# A nanobody against a Flavobacteriaceae methionine sulfoxide reductase

The target is a peptide methionine sulfoxide reductase from Flavobacteriaceae, possibly a single domain of the protein. The site combines its N-terminus, a hairpin-like stretch of strands and loop, and the face of a neighbouring helix.

Target sequence: MMLPYLNSIPEGFCKGFYNKTPYRITKQIFNKGKSGKIFAEASDGSDFISLNYYITKRGFLLKPCEMASEKVVHFLRNITLCNETLSRENHLQK

Starting nanobody, 117 residues: EVQLVESGGGLVQTGGSLRLSCTASGSISSLDEMGWYRQVPGTQYELVAGITSSGRLYYEDSVKGRFTISRDNAKNTLYLQMNSLKPEDTGMYYCAGWLSSILFLSWGQGTQVTVSS

Predicted structure:
Amino acid sequence: MMLPYLNSIPEGFCKGFYNKTPYRITKQIFNKGKSGKIFAEASDGSDFISLNYYITKRGFLLKPCEMASEKVVHFLRNITLCNETLSRENHLQK
Amino acid sequence: EVQLVESGGGLVQTGGSLRLSCTASGSISSLDEMGWYRQVPGTQYELVAGITSSGRLYYEDSVKGRFTISRDNAKNTLYLQMNSLKPEDTGMYYCAGWLSSILFLSWGQGTQVTVSS
């Protein structure tokens, strides 16, 4: 279910929680949605997540930026987005 | 690389049923997750239903109670039973499989589902 986790992150800026730590999250979309970049930084500076992704005719590829695949996958599956603080994506929830 | 081929789409009236099938060129047991995605013109690919390797099921809210995903590992096949079809269910349906070892979600060329009023 990796693509829904990715799609749940709004374009631009949002906040979330991961490992009981607040994160600032930025998603950039390129090539008319066929690629993008997600960068997330723990608010206390203890950690960050960086990845690119690509959508092609054959599928979807997630590419971590110089970090372990497990780290990126675990983050994406376990982030809890702060819907109340970011109204940009509220219309997509229901 | 696992190649996925969807079938079973077609034209059906509102209230009708269709059963989609997905066959794989490699073992589907090597896939960590599988699912059915649909694309309605002008939108992103939407996960309709999913199943994990442990058997956990996911359904989009608009299809709950109408659609059933199932997997037959012996036949190397994923199914989507679609009941009580609505015009809003019209779209191209893709069978997809997640390979965690390479972080790749593979999907086929799709099968068209058209629900007429």

Numbering is sequential along each chain and follows no antibody scheme. All structures and binding effects described here come from computational prediction, not from experiment.

Initially, the nanobody's CDR3 lies along the target's Arg58–Leu62 segment, pairing backbone to backbone, and framework Trp107 continues that pairing. The nanobody's Glu33, Tyr37 and Leu47 meet the target's N-terminus. Each trial makes one substitution in the baseline, the best design so far.

## The CDR3 strand and the CDR1 salt bridge

Trial 1 is p.Leu105Gly. This CDR3 leucine rests against target Leu3 and Phe60 and shares a backbone hydrogen bond with Phe60. Predicted binding is reduced. Glycine keeps the hydrogen bond but loses the side-chain contacts, and the binder's Phe104 slips off target Arg58. Backbone pairing alone seems insufficient here.

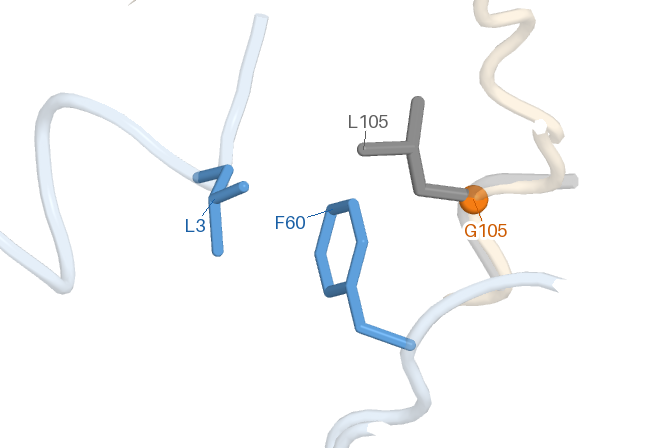
p.Leu105Gly beside target Leu3 and Phe60, with the old side chain gray, the new one orange and target residues blue. Only one of the repeated predictions is pictured each time, with dashes for its possible hydrogen bonds; the discussion ignores those that don't recur across predictions.

Trial 2, p.Glu33Pro, replaces the CDR1 glutamate that lies against target Met1, hydrogen-bonds to its backbone and forms a salt bridge with target Arg77. The predicted effect is strongly negative. No reliable binding arrangement emerges. Proline cannot supply either polar interaction, and its ring may also distort the backbone.

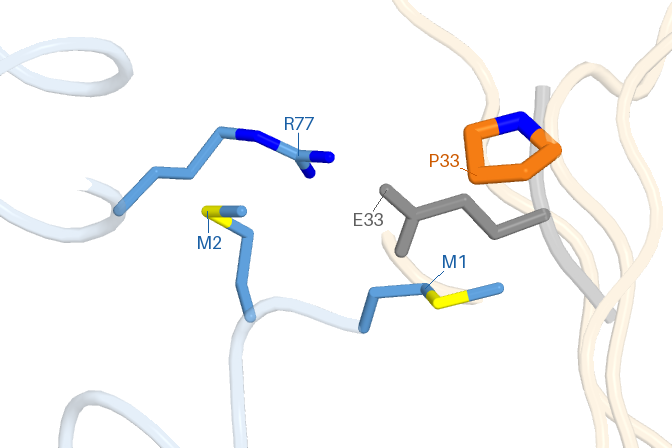
p.Glu33Pro with target Met1, Met2 and Arg77.

In trial 3, p.Trp98Val removes a CDR3 indole that contacts target Met2, Phe60 and Leu62. This is predicted to diminish binding greatly, and the nanobody can no longer be placed with confidence. Valine is probably too short to span these hydrophobic residues.

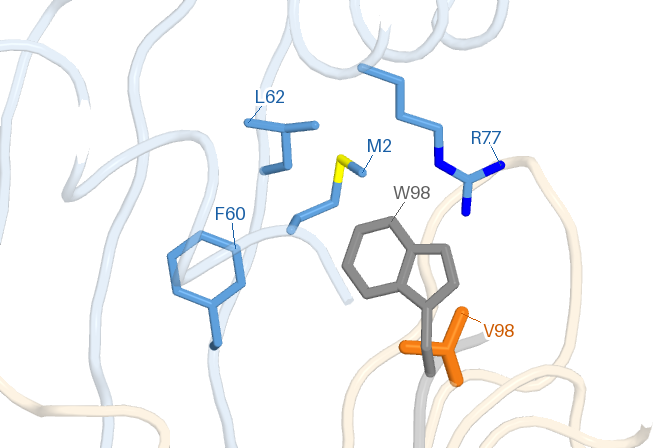
p.Trp98Val with target Met2, Phe60, Leu62 and Arg77.

Trial 4 makes p.Phe104Val in CDR3, where the ring lies along target Arg58, Gly59, Phe60 and Leu61. Predicted binding is reduced. Valine only grazes Phe60 and Leu61, while the binder's Tyr37 loses target Pro4 and its Trp107 loses Phe60. A broad, flat side chain likely covers this stretch better than a small branched one.

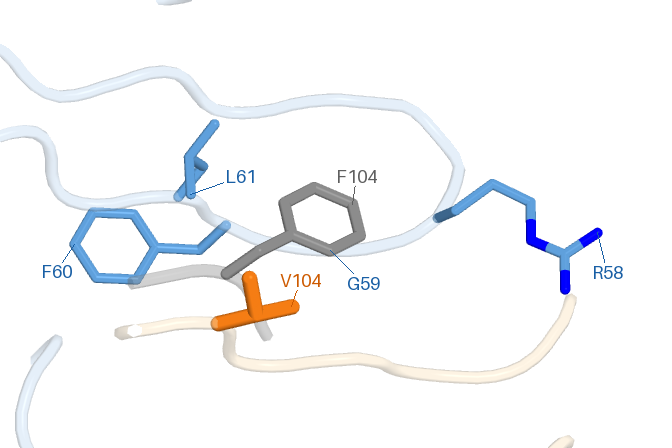
p.Phe104Val against target Arg58 through Leu61.

Trial 5, p.Ser106Leu, changes a CDR3 serine that just brushes target Arg58 and Gly59. Predicted binding is improved, and the substitution enters the baseline. Leucine makes the same faint contacts, and the binder's Tyr37 loses target Pro4, so the contacts do not explain the gain.

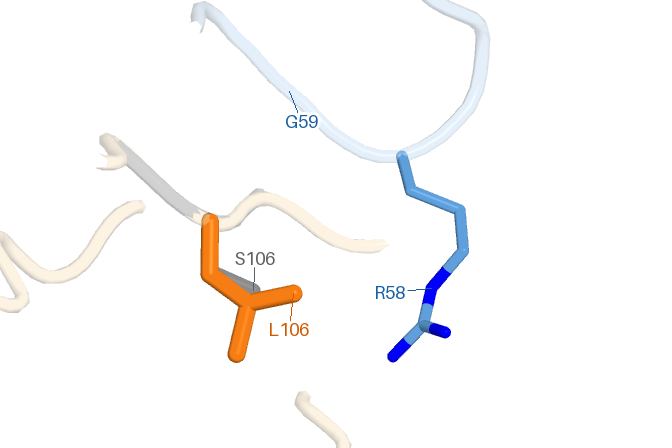
p.Ser106Leu near target Arg58 and Gly59.

## The surface around target Gly59

On the Leu106 baseline, trial 6 introduces p.Phe104Tyr, adding a hydroxyl to the ring that covers target Arg58 through Leu61. The predicted effect is large and negative. Tyrosine still contacts Gly59, Phe60 and Leu61, and it hydrogen-bonds to the Arg58 backbone. The contacts hardly account for such a drop, though the hydroxyl may cost more to desolvate or accommodate than its bond repays.

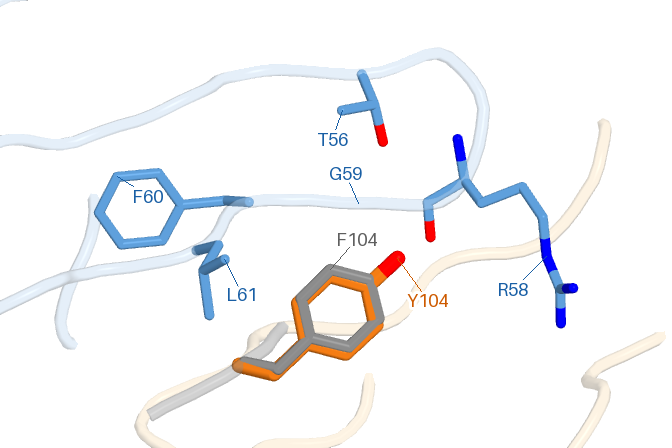
p.Phe104Tyr with target Thr56 and Arg58 through Leu61.

Trial 7, p.Phe104Arg, exchanges the same ring on the target strand for a long, positively charged chain. Predicted binding is sharply reduced, and the modelled complex becomes uncertain. Arginine is probably a poor match for the nonpolar contacts, and it may be repelled by target Arg58.

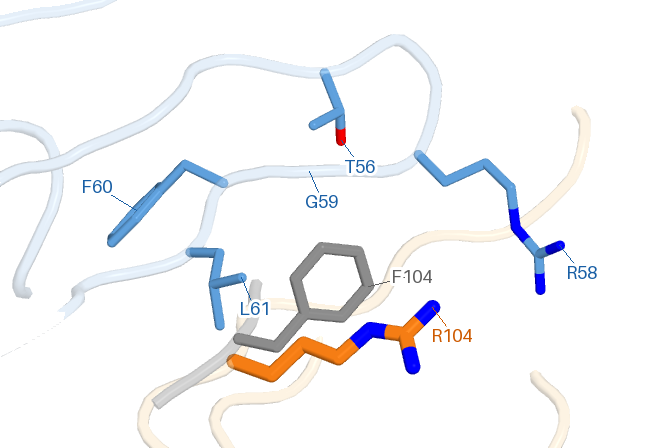
p.Phe104Arg with target Thr56 and Arg58 through Leu61.

With p.Phe104Gly, trial 8 deletes the side chain covering Arg58 through Leu61 altogether. It is predicted to diminish binding severely. Glycine keeps only marginal contact with target Phe60 and Leu61. The binder's Trp98 gains contact with target Leu62 and its Ile102 with Leu61, but these apparently cannot replace the ring.

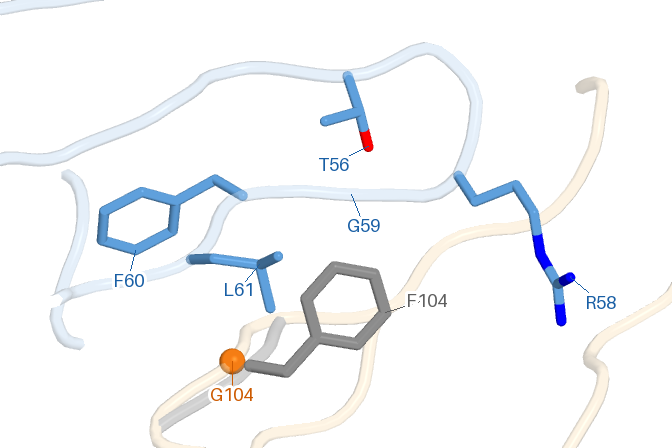
p.Phe104Gly with target Thr56 and Arg58 through Leu61.

Trial 9 puts proline in place of that strand-covering phenylalanine, p.Phe104Pro. The predicted effect is strongly negative, with no dependable placement of the nanobody. Besides losing the aromatic surface, proline probably disrupts the extended backbone that lets binder residues 103 and 105 pair with the target.

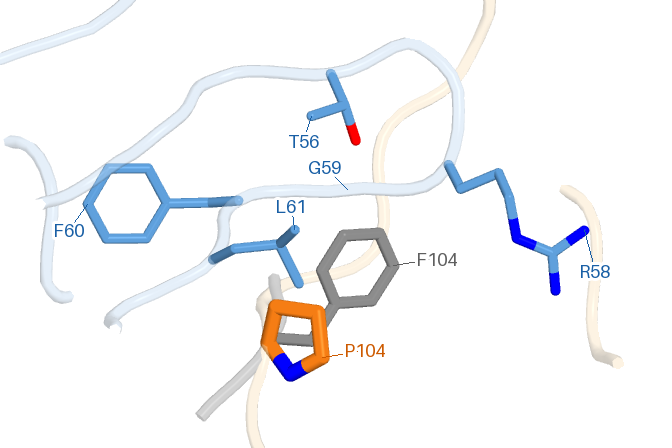
p.Phe104Pro with target Thr56 and Arg58 through Leu61.

## The helix carrying Ser69 and Arg77

Trial 10, p.Glu33Asn, swaps the glutamate that links target Met1 and Arg77 for a shorter, neutral amide. Predicted binding is greatly reduced. Asparagine makes only glancing contact with target Met1 and Leu92, and both the hydrogen bond and the salt bridge are gone. Together with the proline result, this suggests that the position needs glutamate's charge, its reach, or both.

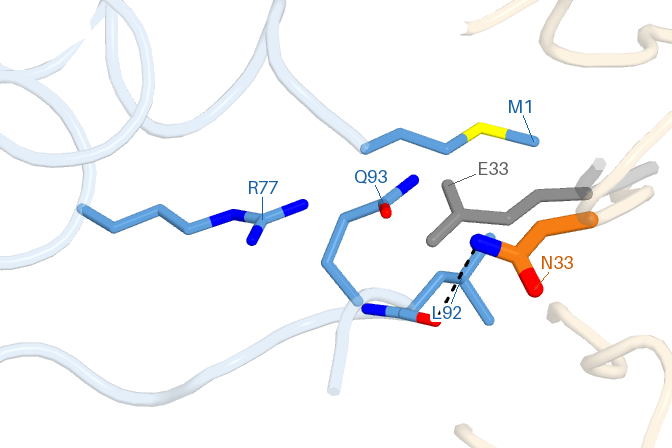
p.Glu33Asn with target Met1, Arg77, Leu92 and Gln93.

Trial 11 is p.Leu103Phe. This CDR3 leucine pairs its backbone with target Leu62 and nestles against Leu62, Pro64 and Ser69. The substitution is predicted to diminish binding by a wide margin, and it yields no trustworthy model of the complex. The space between strand and helix may be too tight for a rigid ring.

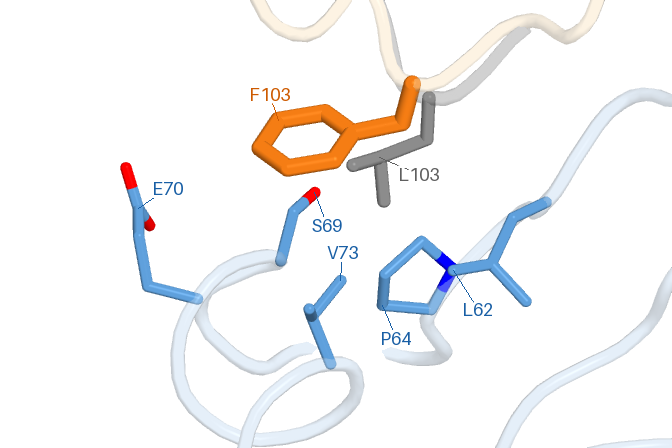
p.Leu103Phe with target Leu62, Pro64, Ser69, Glu70 and Val73.

## The target's N-terminus and the Arg58 loop

Trial 12, p.Leu105Glu, puts an acid in place of the leucine that touches target Leu3 and Phe60 and pairs with the Phe60 backbone. The predicted effect is positive, and Glu105 joins Leu106 in the baseline. Glutamate keeps the pairing, lies against target Met1 and Phe60, and adds a hydrogen bond to the Met2 backbone. Unlike glycine, it seems able to preserve side-chain packing while also offering a polar partner to the N-terminal segment.

The surroundings adjust as well. The binder's Tyr37 regains target Pro4, its Tyr45 reaches Leu3, and its Trp98 gains Leu62 while losing Phe60. Its Trp107 gives up a hydrogen bond to the target's Lys57 backbone.

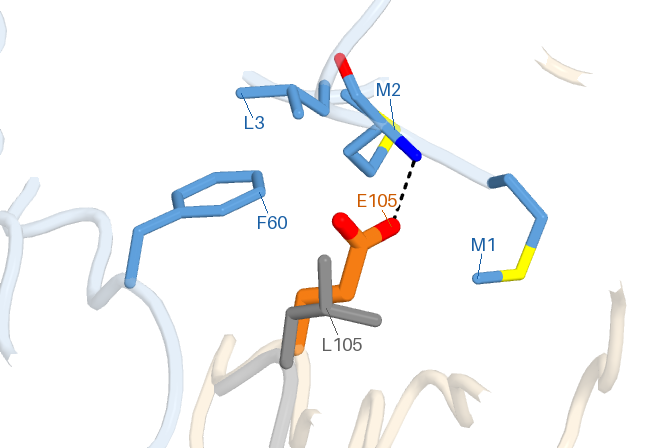
p.Leu105Glu with target Met1, Met2, Leu3 and Phe60.

Trial 13 makes p.Gly35Leu in CDR1, at a glycine that scarcely reaches target Met1. Predicted binding is heavily reduced. Leucine does contact Met1, but the binder's Tyr37 and Glu105 lose that residue, and its Trp107 loses side-chain packing with target Arg58. The added bulk probably pushes Met1 away from its existing partners.

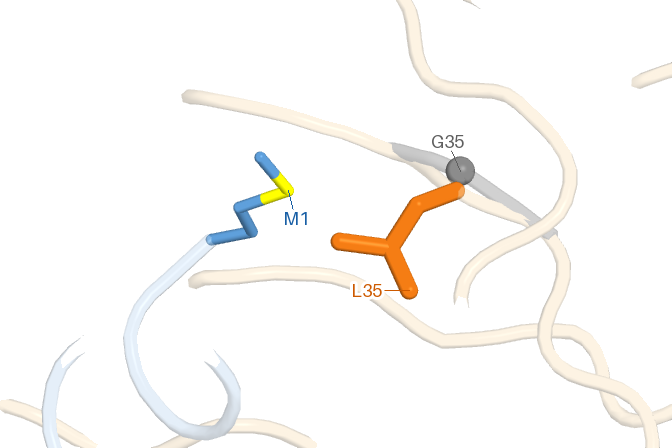
p.Gly35Leu beside target Met1.

In trial 14, p.Leu106Phe enlarges a residue that now only skims target Arg58. Predicted binding is essentially unchanged, so leucine stays. Phenylalanine touches Arg58 just as lightly, and the binder's Trp107 loses its packing there. This peripheral position appears to tolerate either hydrophobic side chain.

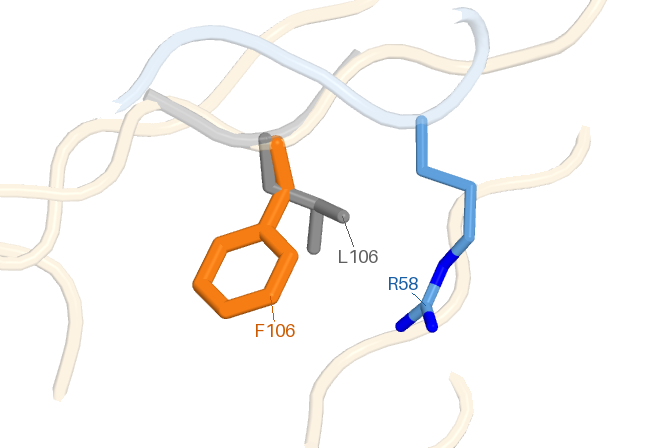
p.Leu106Phe near target Arg58.

Trial 15, p.Ala96Tyr, replaces an alanine at the base of CDR3 that has slight contact with target Met1. The predicted effect is very negative. Tyrosine presses against Met1, while the binder's Leu47 loses target Pro4. As at position 35, a large side chain likely crowds the space that holds the N-terminus.

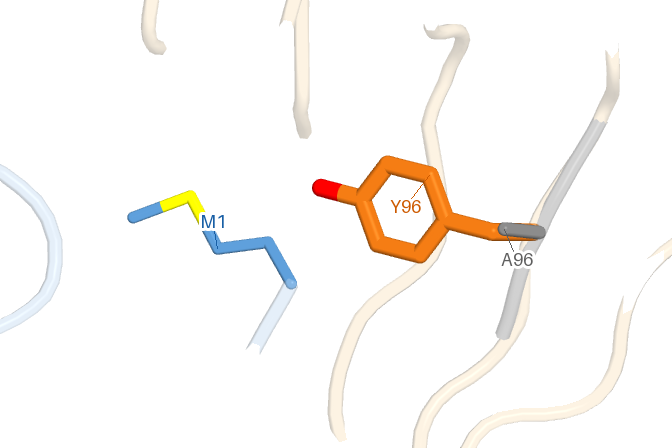
p.Ala96Tyr beside target Met1.

Trial 16 is p.Trp98Asp, at the tryptophan that now touches target Met2 and Leu62. It is predicted to diminish binding. Aspartate contacts target Met1 and hydrogen-bonds to its backbone. The binder's Tyr45 trades target Leu3 for Ile55 and a hydrogen bond with Asn7, and its Ile102 reaches Val73. However, the salt bridges from binder Glu1 to target Arg58 and from binder Glu33 to target Arg77 both break. As with valine, losing the indole's hydrophobic coverage is a likely cause, here compounded by the lost ion pairs.

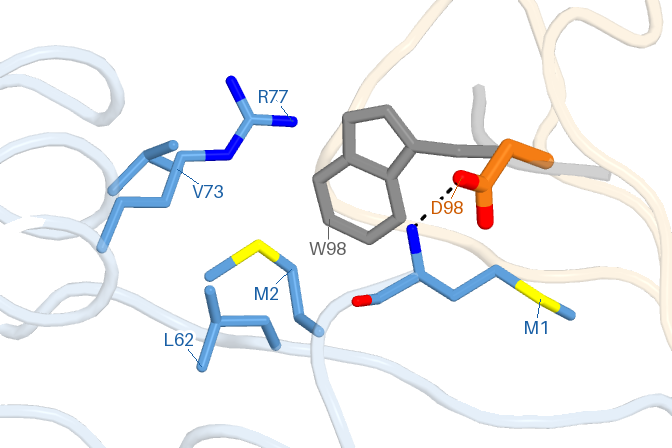
p.Trp98Asp with target Met1, Met2, Leu62, Val73 and Arg77.

## The interface as a whole

The best design carries p.Leu105Glu and p.Ser106Leu. Its predicted binding is greatly improved over the starting nanobody, and its interface is modelled with confidence.

Final sequence: EVQLVESGGGLVQTGGSLRLSCTASGSISSLDEMGWYRQVPGTQYELVAGITSSGRLYYEDSVKGRFTISRDNAKNTLYLQMNSLKPEDTGMYYCAGWLSSILFELWGQGTQVTVSS

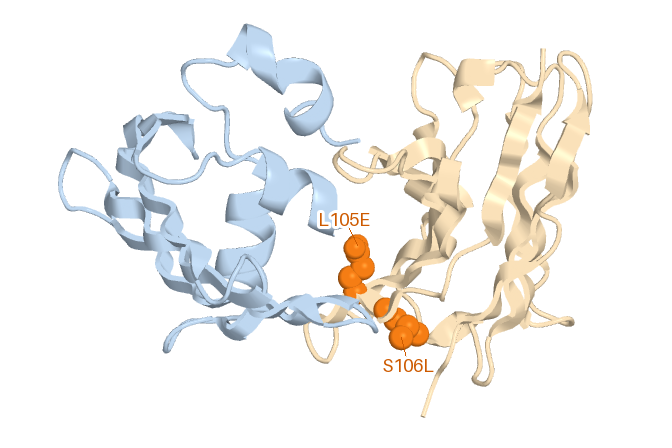
The whole final complex, with the target pale blue, the binder pale orange and the side chains that differ from the start as orange spheres.

The predictions favor a binder that pairs its backbone with target Arg58, Phe60 and Leu62, using residues 107, 105 and 103, and covers that stretch with well-fitted side chains. Position 103 prefers leucine to phenylalanine. Position 104 prefers phenylalanine to every alternative tried, even tyrosine. Tryptophan suits position 98, over target Met2 and Leu62. Trp107 and the framework contacts around the target's N-terminus also contribute surface, but they are untested by substitution.

At the N-terminus, the predictions favor glutamates long enough to reach the target backbone: Glu33 for Met1, with its salt bridge to Arg77, and Glu105 for Met2. At position 106, leucine or phenylalanine serves, for reasons the contacts leave open. The changes to avoid are bulk at binder positions 35 and 96, which appears to crowd target Met1, loss of the acid at 33, glycine or proline in the pairing strand, and polar replacements for the aromatic rings at 98 and 104.